Side-chain choices in a minibinder for the bleomycin resistance protein

How can a small helical protein grip a surface made largely of loops, where aromatic rings, prolines and alanines lie among charged side chains and exposed backbone? This site on the bacterial bleomycin resistance protein poses that problem: a binder has to cover the nonpolar groups while leaving the polar ones with either water or a partner. The structures and binding effects described here are all computed, and none has been measured.

Target sequence: MVDRHTFDGPVSGDKPTQLNQSGRNAAAGNGASPQGGFNALVPELDVSDIAASLRFWCDLLGFHIVYDRPAAGFAFLQREGAQVMLCQVNGEWVTGPLERPYGRGINFQIECSDVTVITEALNAAAWPLFRPVKESWYRIGEAESGAREFLVQDPDGYLVRFSQSIGTREVS

Starting minibinder, 73 residues: MEEYRRLVERLLDENGATPEEKSAFLLYFEVALRQFLYKRERGEEPDVESFAKIFKYFGLSEEDLEELFRALD

Structure prediction before any mutation:
């Protein structure tokens, strides 16, 4: 059975788990750990074509591969504080037939420092958005907190909501 | 879904697209098509500009785009 890697035991600390020869030695520099440590929750997405998914998530959305297992069709991705795993569908851990759009009933809110960087890359590549950028302000005590968000689907239909905090303002 | 895919594959062939170019186009097109059909089923105004952007990006003409819209009608 090909190892389906999710976490290398975040409480163990050392991650020298893969030193592969496919040119990923730089990605395994400091034990191939994500910057800032592993998140407590990291979704793993079954994808129909991991090469296409990696082009979307990395080239368009700006994620990078922290570590991967190419023979297993697996990659661990990070962008700022966001972490996502992609796994080529192989029949394991599938709870039922997959039908597009994948991930029905879920959206992933991903904080980012600048939604414009991402939307410009998507627009330059003509990739459709699910919902355009929208600015919203909501009340928190004596101030309002603002966010700019947009929604986009990946090649399998997984819905992502990028959210950029734009600060606070006084209500009075 | 399949009928619209066959239509755009034919348009791409008529425009000399390679198999690799057709695969790349279909990746974009199927996302936009599912969004369009879903919104139409809900009675929402579908986003037709996404198709125009995709067609232009891949070098398809406005006449090709009109052929798609006629099929979607």
């Amino acid at each position: 059975m090909v190892d389906r890697h999710t976490f290398d035991g975040p409480v163990s600390g050392d991650k020298p788990t893969q030193l592969n020869q496919s040119g990923r030695n730089a990605a395994a520099g400091n034990g191939a750990s994500p910057q800032g440590g592993f998140n407590a929750l990291v979704p793993e997405l079954d994808v129909s074509d991991i090469a296409a998914s990696l082009r979307f998530w990395c080239d368009l959305l700006g994620f990078h591969i922290v570590y991967d297992r190419p023979a297993a069709g697996f990659a661990f991705l990070q962008r700022e504080g966001a972490q996502v795993m992609l796994c080529q569908v192989n029949g394991e851990w599938v709870t039922g037939p997959l039908e597009r759009p994948y991930g029905r009933g879920i959206n992933f809110q991903i904080e980012c420092s600048d939604v414009t960087v991402i939307t410009e890359a998507l627009n330059a590549a003509a990739w459709p958005l699910f919902r355009p950028v929208k600015e919203s302000w909501y009340r928190i005590g004596e101030a309002e907190s603002g966010a700019r968000e947009f929604l986009v689907q990946d090649p399998d239909g997984y819905l992502v909501r990028f959210s950029q905090s734009i600060g606070t303002r006084e209500v009075s | 879904m399949e009928e619209y895919r066959r239509l755009v594959e034919r348009l791409l062939d008529e425009n000399g697209a390679t198999p690799e170019e057709k695969s790349a186009f279909l990746l974009y097109f199927e996302v936009a098509l599912r969004q369009f059909l879903y919104k139409r089923e809900r009675g929402e105004e579908p986003d037709v500009e996404s198709f125009a952007k995709i067609f232009k990006y891949f070098g398809l003409s406005e006449e090709d785009l009109e052929e798609l819209f006629r099929a979607l009608d």

Helix 2 of the binder supplies most of the starting interface, with a contribution from helix 3. Each mutant is made from the working design, meaning the best design so far, and is compared with it. All substitutions are in the binder.

Q: What does A32F, in helix 2, do to predicted binding?

A: Predicted binding is weaker. The binder's A32 rests against target P128, and with phenylalanine the binder cannot be placed reliably. A space that suits a methyl group probably has no room for a ring.

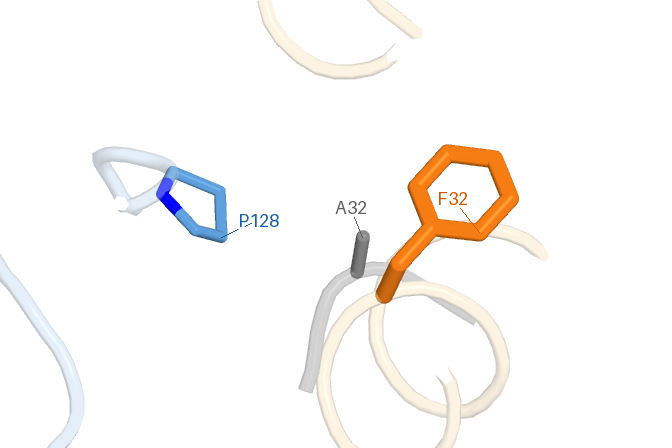
A32F is laid onto the earlier pose near target P128, with the old side chain gray, the new one orange and target residues blue. Here and below, any dashes link polar atoms that lie close in one sampled model; the text goes by what most predictions agree on, which may be fewer bonds.

Q: How do V31L and R34V fare together in helix 2?

A: The mutant scores below the working design. Binder V31 sits against target W127, P128 and P155, while R34 lies along target R100. No dependable pose emerges for the mutant. Leucine may crowd the valine's niche, but the effects of the substitutions cannot be separated.

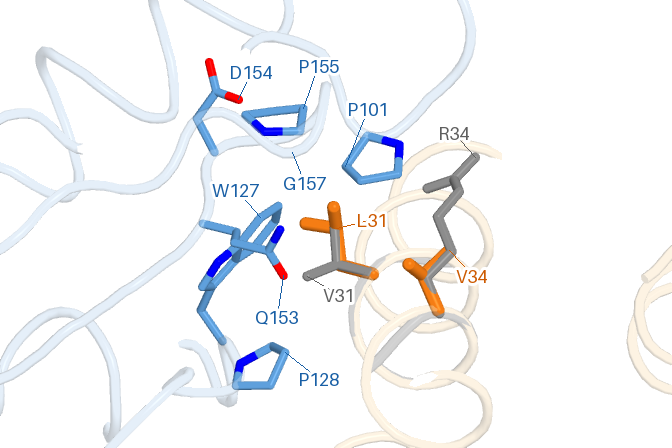
V31L and R34V are overlaid on the earlier pose, among target residues including P101, W127, P128 and P155.

Q: What follows from combining A32T in helix 2 with K53G in helix 3?

A: The pair is predicted to be harmful. Binder A32 meets target P128 and K53 only grazes target A126, while the mutant's contacts are uncertain. Branched threonine may fit poorly against the proline, and flexible glycine may loosen helix 3. Either could be responsible.

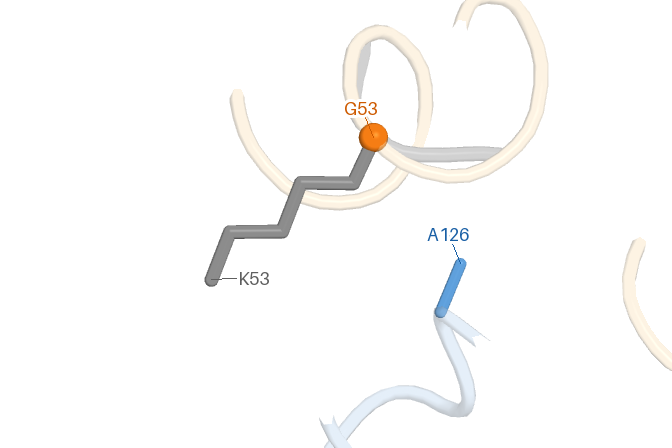
K53G is shown with target A126.

Q: What is the effect of R34L alone?

A: It is predicted to be harmless, with no clear gain, so arginine stays. Binder R34 puts a positive charge beside target R100. Leucine removes that charge and touches R100 and P101, while binder E30 gains a salt bridge to R100 and binder Y38 meets target F130. These contacts look useful and do not explain the unchanged result.

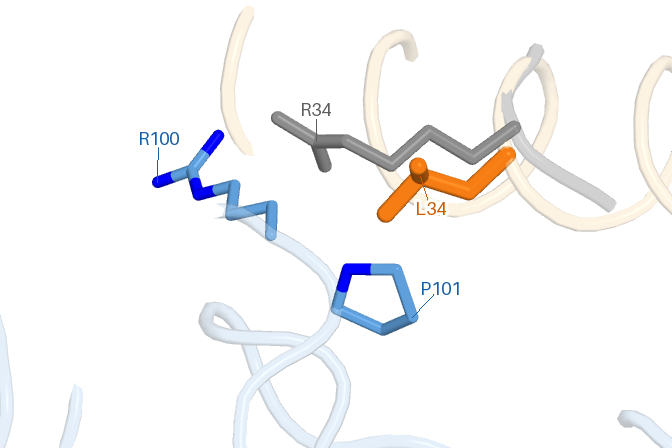
R34L appears beside target R100 and P101.

Q: What happens when R34E reverses the charge at this position?

A: The substitution is computed to be unfavorable. Glutamate might be expected to attract target R100 where arginine repels it, yet the mutant has no trustworthy pose. Charge alone apparently does not decide what suits this position, and nonpolar contact may matter too.

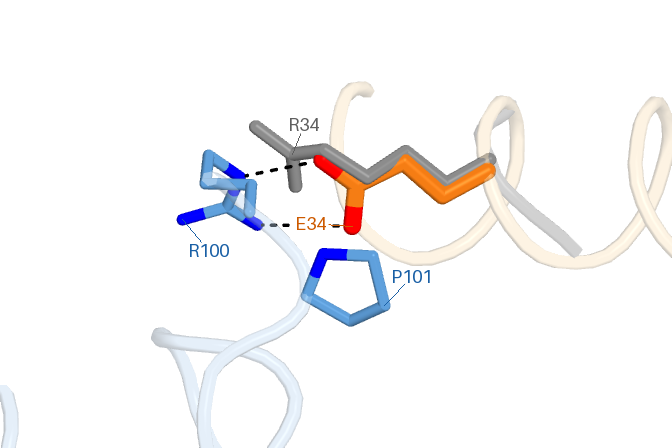
R34E is drawn with target R100 and P101.

Q: How does the design respond to Y57L in helix 3?

A: The modelled interface deteriorates. Binder Y57 covers target A125 and A126, and with leucine the binder's placement becomes uncertain. A flat ring probably covers these small residues in a way that a shorter, branched side chain cannot.

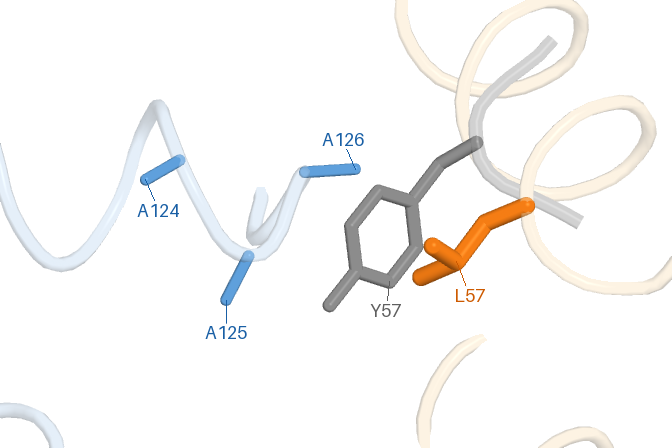
Y57L is shown near target A124, A125 and A126.

Q: What does Y28P do in helix 2?

A: Predicted binding is much stronger, and this mutant becomes the working design. Binder Y28 touches target A126 and W127 and hydrogen bonds to the backbone of A125. Proline keeps only the W127 contact, so the contacts alone do not explain the gain. Proline often disrupts helices, but here a compact residue may let the binder settle better than bulky tyrosine does.

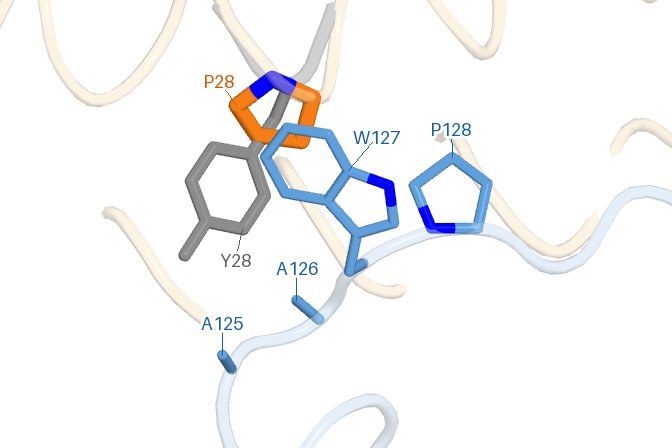
Y28P is shown against target A125, A126, W127 and P128.

Q: With P28 in place, what comes of R34W?

A: It is predicted to be helpful and is carried forward. Arginine now hydrogen bonds to the backbone of target P155, but still lies beside the positive R100. Tryptophan gives up that bond and spreads over target R100, P101, D156 and G157, while binder E30 forms a salt bridge with R100. Leucine also allows that bridge in the starting design, without benefit, so the broad ring is the likelier source of the gain.

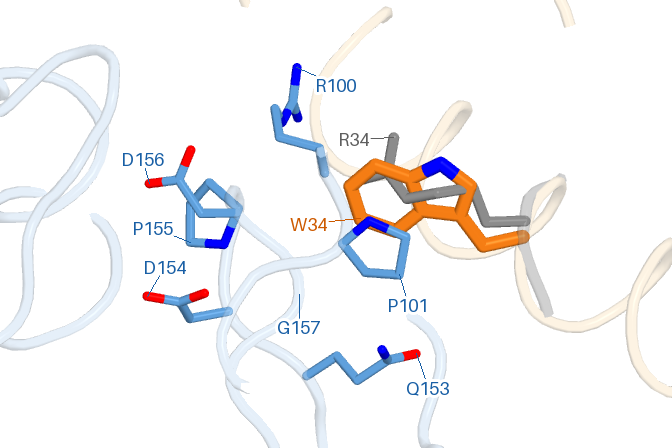
R34W is drawn among target residues including R100, P101, P155, D156 and G157.

Q: How does K39Q, in helix 2, compare with the working design?

A: It scores about the same and is not kept. Binder K39 is close to the like charge of target R131, whereas glutamine makes no lasting contact with the target. Removing the repulsion seems insufficient by itself.

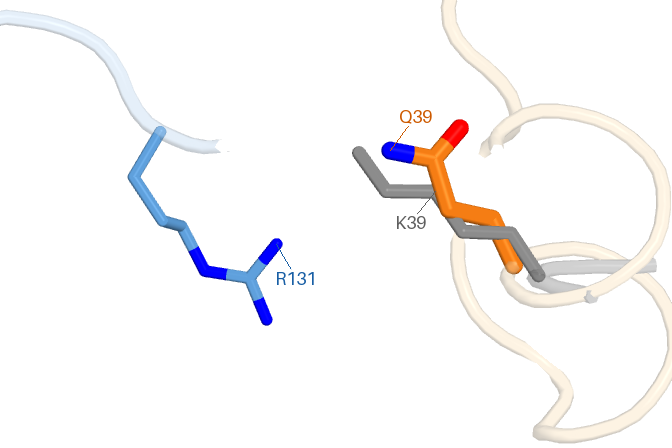
K39Q appears with target R131.

Q: What is the result of P28S in helix 2 together with I54T in helix 3?

A: The mutant scores far below the working design. Binder P28 leans on target W127 and I54 only brushes target A126, and the mutant cannot be positioned with confidence. Serine may offer W127 too little surface, or threonine may weaken the packing between the binder's own helices. Neither can be blamed alone.

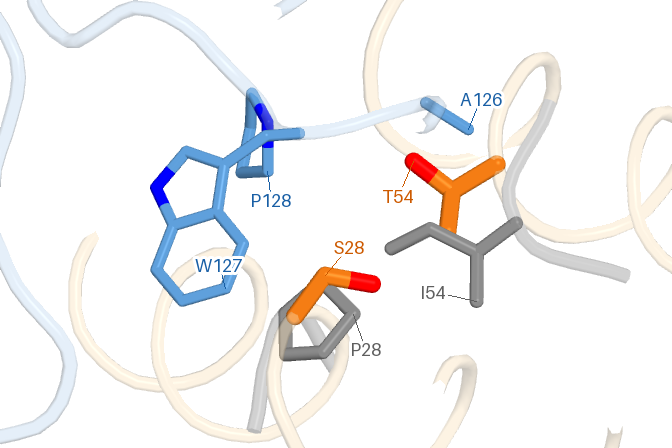
P28S and I54T are shown with target A126, W127 and P128.

Q: What does the larger side chain of L27F do in helix 2?

A: Predicted binding is essentially unchanged, and leucine stays. Binder L27 touches target A52 and W127. Phenylalanine keeps these and also reaches D49, R100 and P155, so a wider set of contacts need not mean a better design.

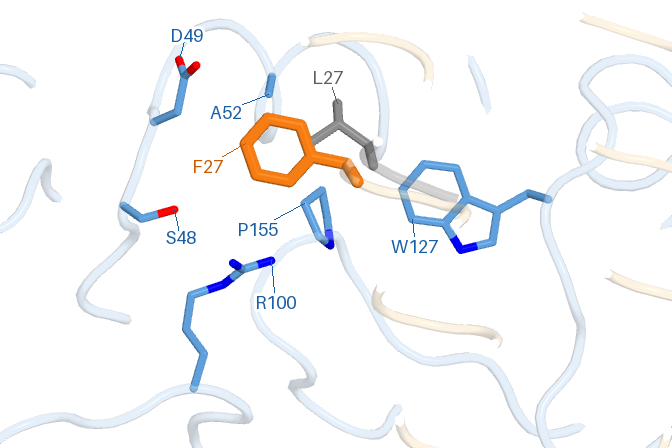
L27F is drawn with target S48, D49, A52, R100, W127 and P155.

Q: What happens when W34Y exchanges one aromatic residue for another?

A: The exchange is predicted to be harmful, so tryptophan remains. Tyrosine still meets target R100 and P101 but loses D156 and G157. This supports the inference that the reach of tryptophan's fused rings matters more than aromatic character as such.

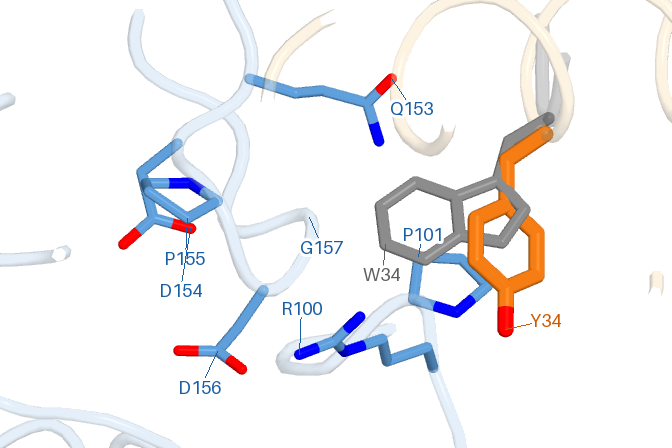
W34Y is shown among target residues including R100, P101, D156 and G157.

Q: How does P28N fare?

A: It scores level with the working design, which keeps proline. Asparagine preserves the contact with target W127 and adds hydrogen bonds to the backbone of A125 and A126. Proline's ring is therefore not essential. Both residues are much smaller than tyrosine, and asparagine's hydrogen bonds may repay the cost of taking its amide out of water.

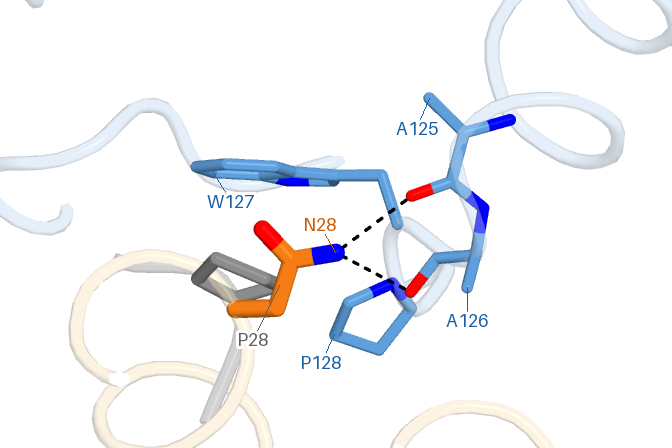
P28N appears beside target A125, A126, W127 and P128.

Q: What is the effect of Y57F, which removes a hydroxyl from helix 3?

A: It is computed to be neutral and is not adopted. Phenylalanine covers target A125 and A126 just as tyrosine does. Taken with the leucine mutant, this suggests that the ring does the work and the hydroxyl is dispensable.

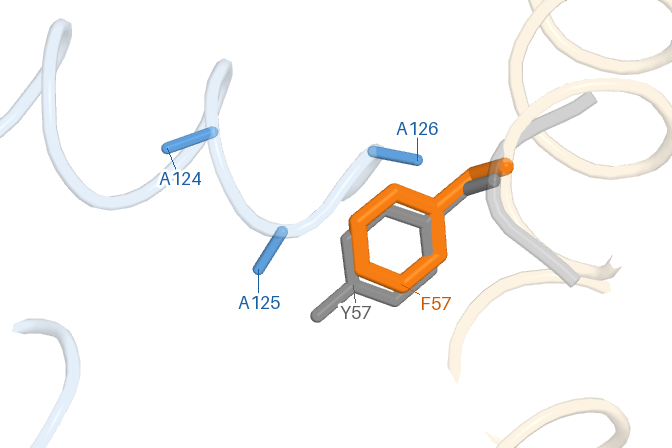
Y57F is drawn near target A124, A125 and A126.

Q: What does K39F do in helix 2?

A: The modelled interface improves, and F39 joins the working design. In place of a positive charge near target R131, a ring now lies against both F130 and R131. Binder Y38 also gains contact with F130, and binder E44, in a loop, forms a salt bridge with R131. Since glutamine removes the same charge without benefit, the new packing and these neighboring contacts probably account for the difference.

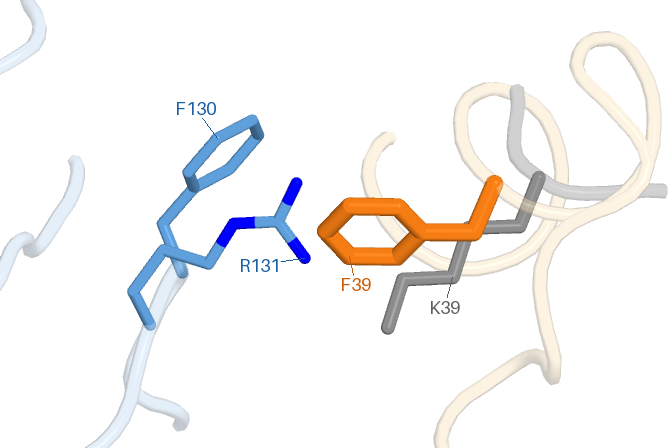
K39F is shown with target F130 and R131.

Q: How does L27Y compare with this working design?

A: It is predicted to be harmless but no better, and leucine is retained. Tyrosine keeps leucine's contacts with target A52 and W127, adds D49 and P155, and hydrogen bonds to D49. That bond may merely replace ones that both groups would make with water.

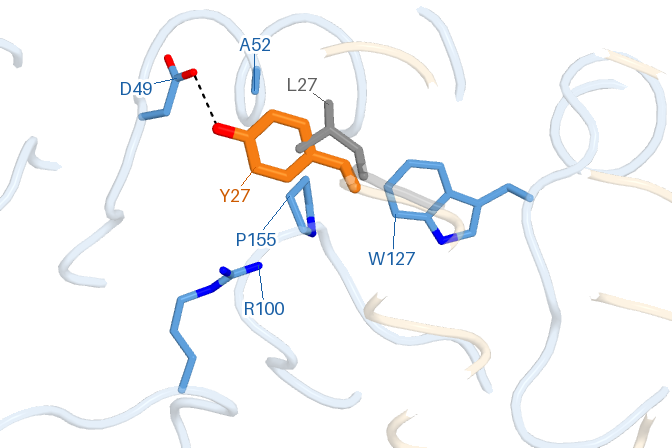
L27Y appears with target D49, A52, R100, W127 and P155.

Q: What comes of A24E and L37F together in helix 2?

A: The pair is computed to be favorable, and both are kept. Binder A24 has no persistent target contact, whereas glutamate forms a salt bridge with target R55. Position 37 makes no steady contact as either leucine or phenylalanine, and binder F39 loses its packing against target R131. The salt bridge is a plausible cause, but F37 could act through the binder's own fold, and neither substitution is tested alone.

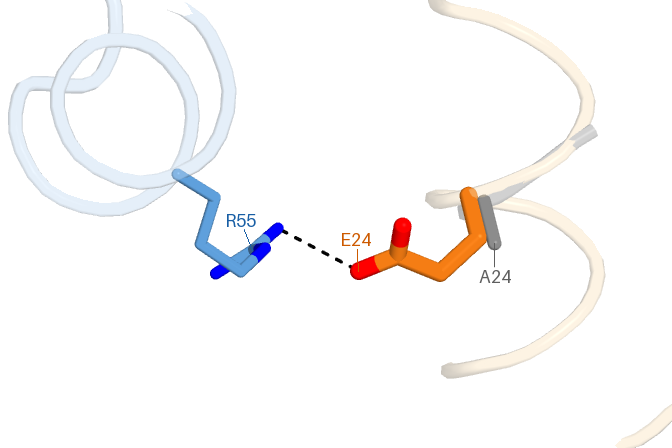
A24E is shown with target R55.

The best design overall carries A24E, Y28P, R34W, L37F and K39F. It scores far above the starting design, and its interface is predicted with confidence.

Final sequence: MEEYRRLVERLLDENGATPEEKSEFLLPFEVALWQFFYFRERGEEPDVESFAKIFKYFGLSEEDLEELFRALD

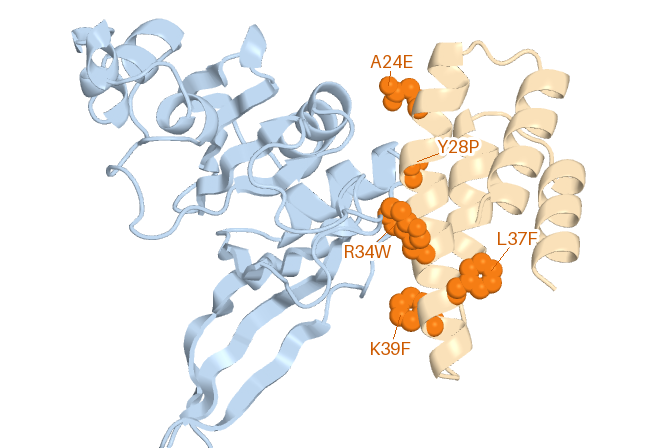
The whole final complex is shown with the target pale blue, the binder pale orange and the side chains that differ from the start as orange spheres.

The predictions favor a binder that meets target W127 and P128 with compact side chains. Proline or asparagine serves at binder position 28, alongside valine at 31 and alanine at 32. Position 27 is more tolerant, accepting leucine, phenylalanine or tyrosine against target A52 and W127.

Around this center, the predictions favor rings: tryptophan at binder position 34 to reach from target R100 and P101 to D156 and G157, phenylalanine at 39 beside Y38 on target F130, and tyrosine or phenylalanine at 57 over target A125 and A126. Binder E24, E30 and E44 pair with target R55, R100 and R131, respectively, while binder Q35 hydrogen bonds to target Q153 and binder K53 to target N123. The separate worth of these polar contacts is untested.

The predictions disfavor a bulky ring at binder position 28 or 32, leucine at 57, and glutamate at 34, despite the nearby target arginine. They also disfavor the pairs V31L with R34V, A32T with K53G, and especially P28S with I54T. Near the target's arginines, removing a like charge is not enough to strengthen predicted binding, and the gains at 34 and 39 come with rings that also cover the neighboring surface.